# Nanobody design against a lasso peptide biosynthesis PqqD family chaperone

The target is a lasso peptide biosynthesis PqqD family chaperone.

Target sequence: MLKPSPHVVLTKSQDAAVLLDKRSGSYYRLNPLAVAVYEGLAAGTSQEAVVEELQARFPDARERIEGDVARLIASLRSARLLADA

Starting nanobody, numbered sequentially: QVQLVESGGGLVQTGDSLRLSCAASGRTSSIYIMGWFRQAPGKERELVAAISRSGSLIYYADFAKGRFTISRDNAKNMLYLRMSSLKPEDTAVYYCAASRSHLIANKPEEWDYWGQGTQVTVSS

Modelled complex:
């Protein structure tokens, strides 16, 4: 099960959502899909469940969502913003 | 591989506008984020602006907000930076950069591909 890395903090403002890696000082800007995925995983929701919820919220994008979430998770893992539980 | 070639730099006066272009070629289908960095003499390379393939994620550094506009033409594999109200402090080498990540990272080492840079000099 994936969860946020322990040194990573999400900050949301009216203009931006940012993940800060407190260990390295690296900053990462997130779009709304990335925030939804990150917050779902942080709350203990599985990747499969996050995909299903997003598909229900955005039926016009249903076909794309699983692939988009998978690529986003790969980006978050590559940046070490997620870890295995 | 992806190759990035910048153009449009030059010598301008305070208050002028300038448009930078970046042509991407090669395996461009793997690129999601493109952006501009700049490096002034004696300073670290810093992120100026970045844009996702769809345009749904756009970032501007504080110094760029209200003066610079990033845009992207995916059909032509072009990235642009329109700079207006230029100041001497904007003098730098400007680099086009691209990333396979879906995140906009501020640190240069997180970006996969780089151009050679184009000089922008803003005189008083």
């Amino acid at each position: 099960m994936l969860k946020p890395s322990p040194h990573v903090v999400l900050t949301k403002s009216q203009d931006a959502a940012v993940l800060l890696d407190k260990r390295s000082g690296s900053y990462y800007r997130l779009n709304p899909l990335a925030v939804a995925v990150y917050e779902g995983l942080a709350a203990g929701t599985s990747q499969e469940a996050v995909v299903e919820e997003l598909q229900a919220r955005f039926p016009d994008a249903r076909e794309r969502i699983e692939g988009d979430v998978a690529r986003l998770i790969a980006s978050l893992r590559s940046a070490r913003l997620l870890a295995d539980a | 591989q992806v190759q990035l070639v910048e153009s449009g730099g030059g010598l301008v006066q305070t208050g002028d506008s300038l448009r930078l272009s970046c042509a991407a070629s090669g395996r461009t289908s793997s690129i999601y984020i493109m952006g501009w960095f700049r490096q002034a003499p004696g300073k670290e390379r810093e992120l100026v602006a970045a844009i996702s393939r769809s345009g749904s994620l756009i970032y501007y550094a504080d110094f760029a907000k209200g003066r610079f506009t990033i845009s992207r033409d995916n059909a032509k594999n072009m990235l642009y930076l329109r700079m207006s109200s230029l100041k001497p402090e904007d003098t730098a080498v400007y680099y086009c950069a691209a990333s396979r990540s879906h995140l906009i990272a501020n640190k240069p080492e997180e970006w996969d591909y780089w151009g050679q840079g184009t000089q922008v000099t803003v005189s008083s």

All structures and binding outcomes here are computational predictions, and none has been measured.

## 1. S101→L

The binder's S101, in CDR3, only grazes target helix residue S75. With leucine, predicted affinity rises sharply, and this variant becomes the incumbent. L101 rests against S75, and binder L103 gains contact with target L30. The larger nonpolar side chain probably fills space beside the helix and helps seat the loop.

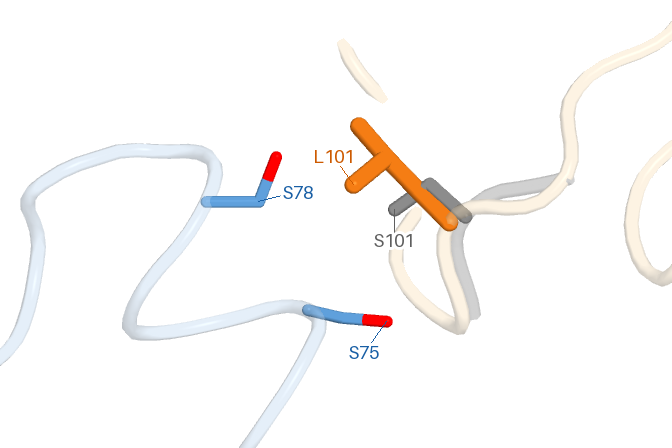
S101→L near target S75 and S78, with the old side chain gray, the new one orange and target residues blue. Only one of the repeated predictions is pictured each time, with dashes for its possible hydrogen bonds; the text goes by what most predictions agree on, which may be fewer bonds.

## 2. L103→Y + N106→Q

In CDR3, L103 nestles among target Y28, L30, S75 and L76, while N106 touches target S26 and Y27, hydrogen-bonding to the latter's backbone. The pair scores far below the incumbent. No reliable binding pose emerges. Tyrosine may be too bulky between strand and helix, but this variant cannot separate the replacements.

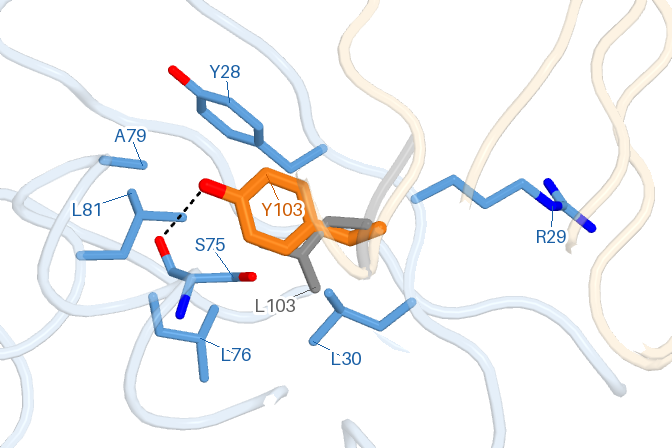
L103→Y among target Y28, L30, S75 and L76.

## 3. L57→I

L57, in CDR2, lies across target R29, L30 and N31. Isoleucine is expected to reduce affinity greatly. It keeps only the N31 contact, suggesting that a side chain branching next to the backbone covers this patch poorly, even at equal size.

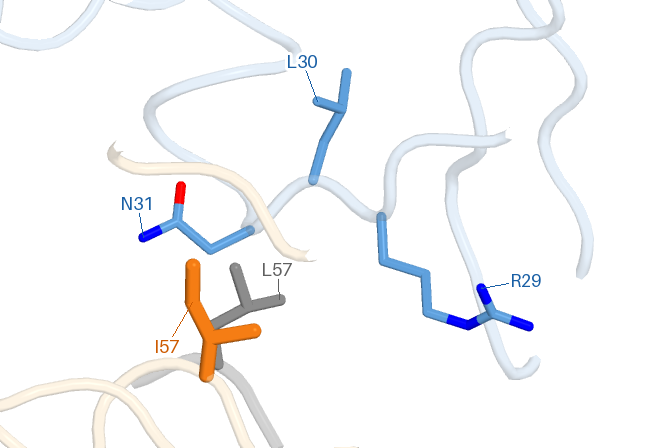
L57→I beside target R29, L30 and N31.

## 4. K107→L

K107, in CDR3, touches target S26 and hydrogen-bonds to the backbone of target S24. Predicted affinity is much lower with leucine. The S26 contact survives, but the bond disappears, the pose shifts and binder L103 loses target L30. Lysine's polar contact may help hold the loop in place.

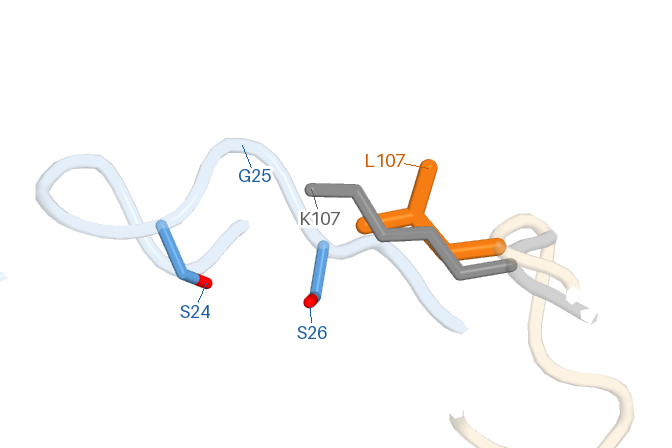
K107→L beside target S24, G25 and S26.

## 5. Y59→R + N106→G

Y59, in CDR2, leans on target R29, and binder N106 pairs backbones with target Y27. Predicted affinity falls steeply. The nanobody can no longer be placed with confidence. Arginine could repel R29, and glycine could loosen the paired backbone; either or both may be responsible.

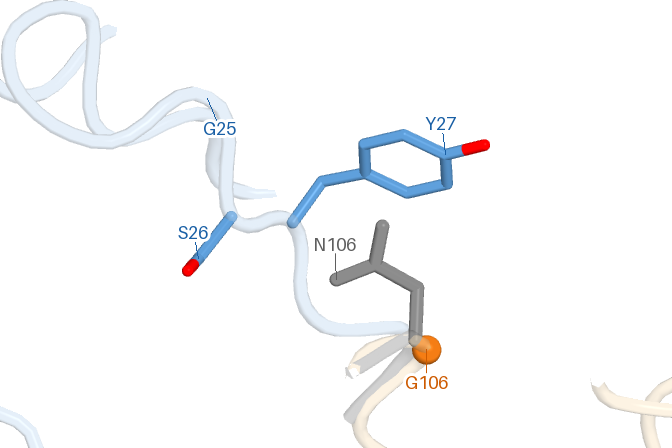
N106→G near target G25, S26 and Y27, with the variant overlaid on the incumbent's pose.

## 6. L57→Y

Tyrosine replaces the binder leucine that spans target R29, L30 and N31. This is expected to hurt affinity badly. Y57 loses R29 and the pose moves. Binder Y59 gains a hydrogen bond to R29, but binder L103 loses L30, and binder N106 loses a bond to the target's Y27 backbone. Accommodating the hydroxyl-bearing ring seems to disturb CDR3.

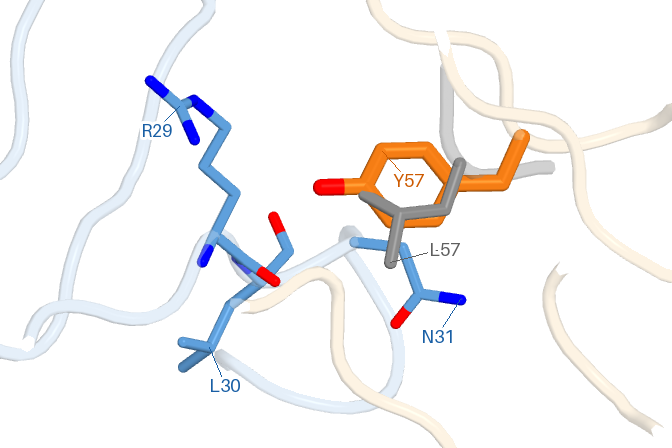
L57→Y beside target R29, L30 and N31.

## 7. Y59→W

The binder's Y59 lies against target R29. With tryptophan, predicted affinity is lower. W59 still meets R29, and binder I104 now presses against it too, so the contacts do not explain the decline.

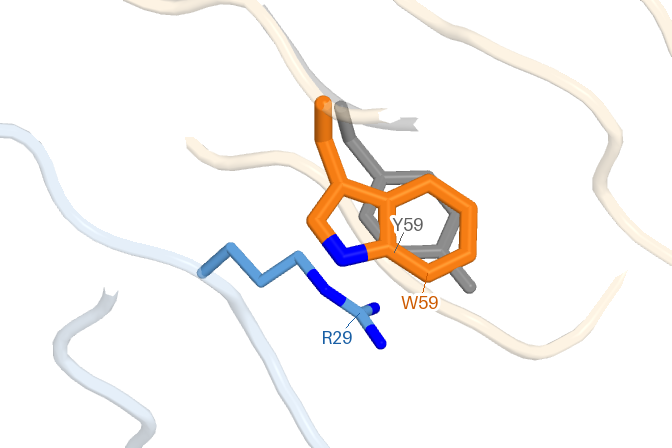
Y59→W beside target R29.

## 8. S56→Q

S56, in CDR2, hydrogen-bonds to target loop residue N31. The glutamine variant scores below the incumbent. Q56 makes no lasting contact with the target, probably because its longer side chain puts the polar group out of position.

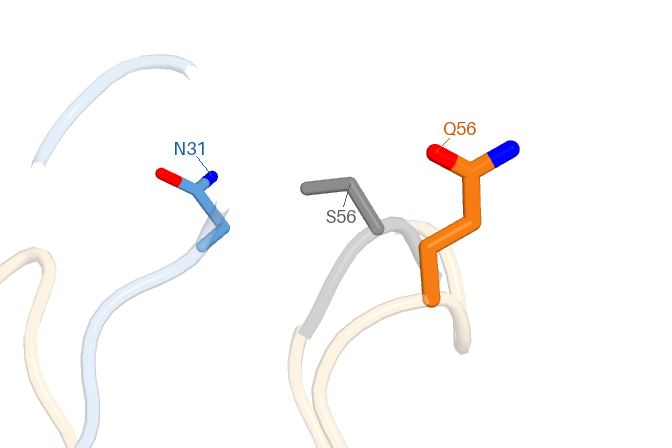
S56→Q near target N31.

## 9. S56→H

Histidine replaces the same binder serine, the hydrogen-bond partner of target N31. Predicted affinity falls. H56 also finds no stable contact, which suggests that this site needs serine's short reach as well as its polarity.

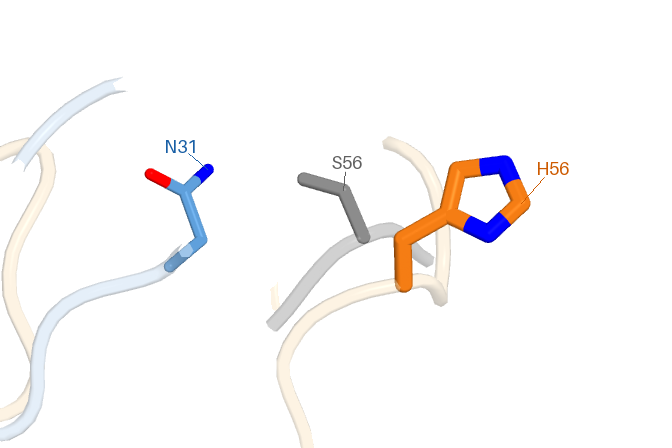
S56→H near target N31.

## 10. L57→F

Phenylalanine takes the place of binder L57 over target R29, L30 and N31. It is expected to enhance affinity and joins L101 in the incumbent. F57 preserves those contacts, and binder Y59 gains a hydrogen bond to R29. The flat ring appears to cover the patch well, and the contrast with tyrosine points to the hydroxyl as that variant's problem.

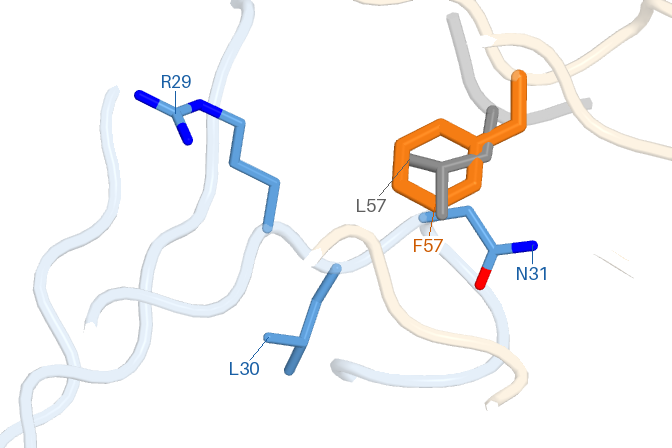
L57→F beside target R29, L30 and N31.

## 11. R100→E + L101→D

In CDR3, R100 just brushes target S75, while L101 sits against it. The acidic pair scores far below the incumbent. E100 has no persistent contact, D101 still meets S75, and binder L103 loses target L30. Partly burying a carboxylate in leucine's place is probably costly, though the charge reversal at position 100 may contribute.

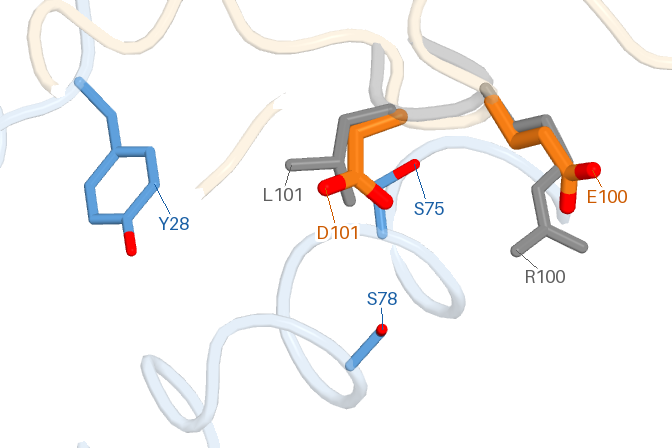
R100→E + L101→D near target Y28, S75 and S78.

## 12. N106→Q + E110→N

Binder N106 pairs backbones with target Y27, while E110, also in CDR3, touches and hydrogen-bonds to target Y28. Predicted affinity is higher, and both replacements are carried forward.

Q106 keeps the pairing and adds a hydrogen bond to target R29. N110 retains the Y28 contacts and adds a bond to target S26. Binder L101 now reaches Y28, and binder K107 trades target S26 for G25. The wider polar network plausibly helps, though neither replacement can be credited alone. Since Q106 is tolerated here, L103→Y is the likelier culprit in variant 2.

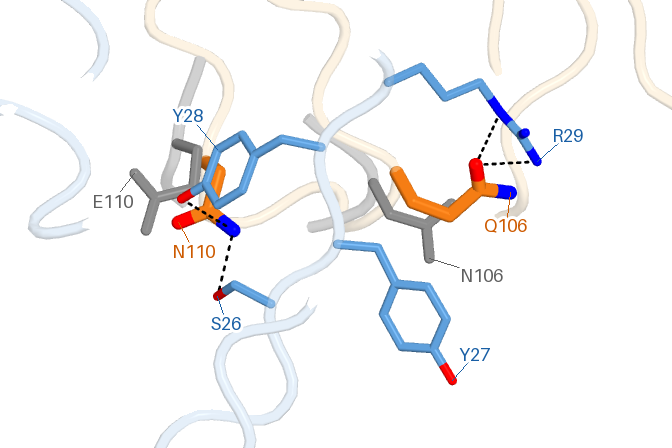
N106→Q + E110→N along target S26, Y27, Y28 and R29.

## 13. L103→K

Binder L103 occupies the pocket lined by target Y28, L30, S75 and L76. Lysine is expected to reduce affinity drastically. There is no trustworthy pose to inspect, but the likely cost is placing a charge in largely nonpolar surroundings.

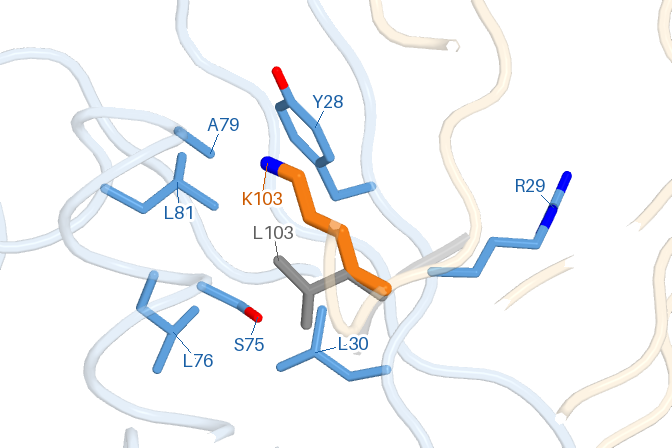
L103→K among target Y28, L30, S75 and L76, with the variant overlaid on the incumbent's pose.

## 14. Y59→K + H102→I

Binder Y59 touches and hydrogen-bonds to target R29. H102, in CDR3, rests on target R71 and makes a backbone hydrogen bond to target S75. Predicted affinity falls sharply.

K59 brings a positive charge near R29, and binder Q106 loses its bond to that arginine. I102 keeps histidine's contacts and adds target L72. Repulsion at position 59 is therefore the more plausible cause, although it is not tested alone.

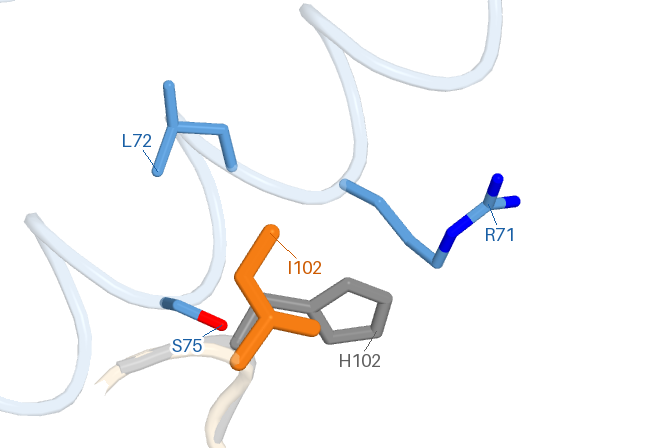
H102→I beside target R71, L72 and S75.

## 15. F57→V + L103→I

Binder F57 covers target R29, L30 and N31, and binder L103 contacts target Y28, L30, S75 and L76. Together the replacements are expected to hurt affinity severely. V57 reaches only N31, I103 loses S75, and binder Y59 loses its bond to R29. Valine echoes isoleucine at position 57, again implicating branching near the backbone, but both sites may contribute.

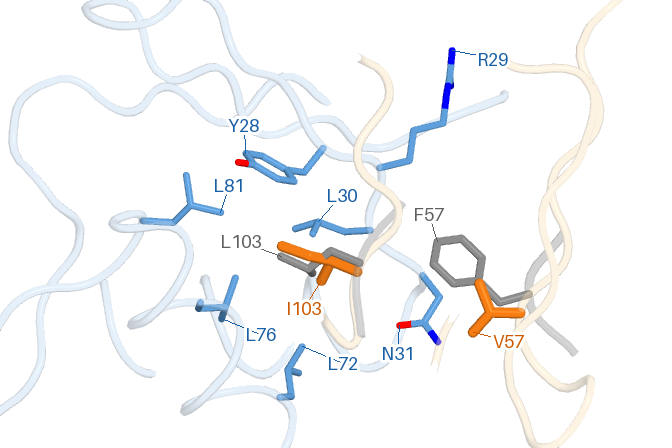
F57→V + L103→I near target Y28, R29, L30, N31 and L76.

## 16. Y59→W

Binder Y59, now accompanied by F57, Q106 and N110, both touches and hydrogen-bonds to target R29. With tryptophan, predicted affinity is essentially unchanged, and the incumbent stays. W59 keeps the contact without the bond. Its milder effect than in variant 7 suggests that the surrounding residues matter.

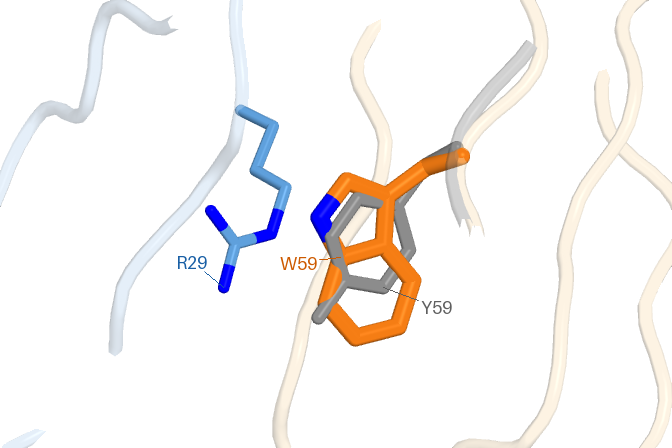
Y59→W beside target R29.

## The best design and what this target favors

The best design carries L57→F + S101→L + N106→Q + E110→N. Its interface is confidently modelled, and its predicted affinity is far above the starting nanobody's.

Final sequence: QVQLVESGGGLVQTGDSLRLSCAASGRTSSIYIMGWFRQAPGKERELVAAISRSGSFIYYADFAKGRFTISRDNAKNMLYLRMSSLKPEDTAVYYCAASRLHLIAQKPENWDYWGQGTQVTVSS

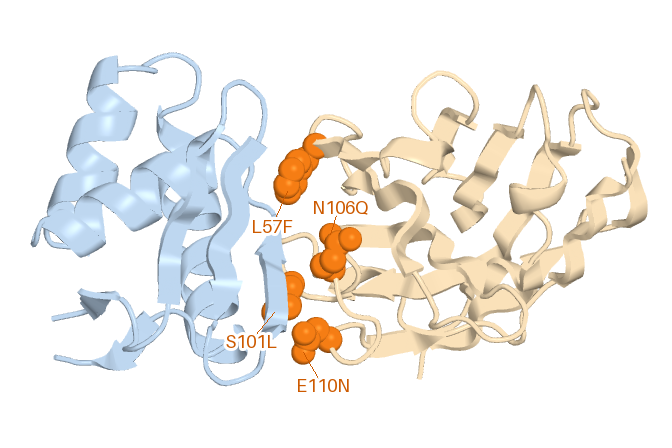
The final complex, with the target pale blue, the binder pale orange and the side chains that differ from the start as orange spheres.

The predictions favor a CDR3 that sets nonpolar side chains between the target's strand and helix: leucine at 101 against target Y28 and S75, and leucine at 103 reaching target L30 and L76 as well. Along the strand they favor hydrogen bonds. Binder I104 and Q106 pair backbones with target R29 and Y27, and binder K107 bonds to the backbone of target G25. The amides Q106 and N110 are favored as a pair.

In CDR2, the predictions prefer a small serine at 56, phenylalanine at 57 across target R29 to N31, and an aromatic at 59 against R29, with tyrosine the safer choice.

On the binder, they disfavor glutamine or histidine at 56, tyrosine or β-branched residues at 57, lysine at 103 and leucine at 107. Less directly, the paired replacements argue against positive charge at 59, acids at 100 and 101, tyrosine or isoleucine at 103, and glycine at 106.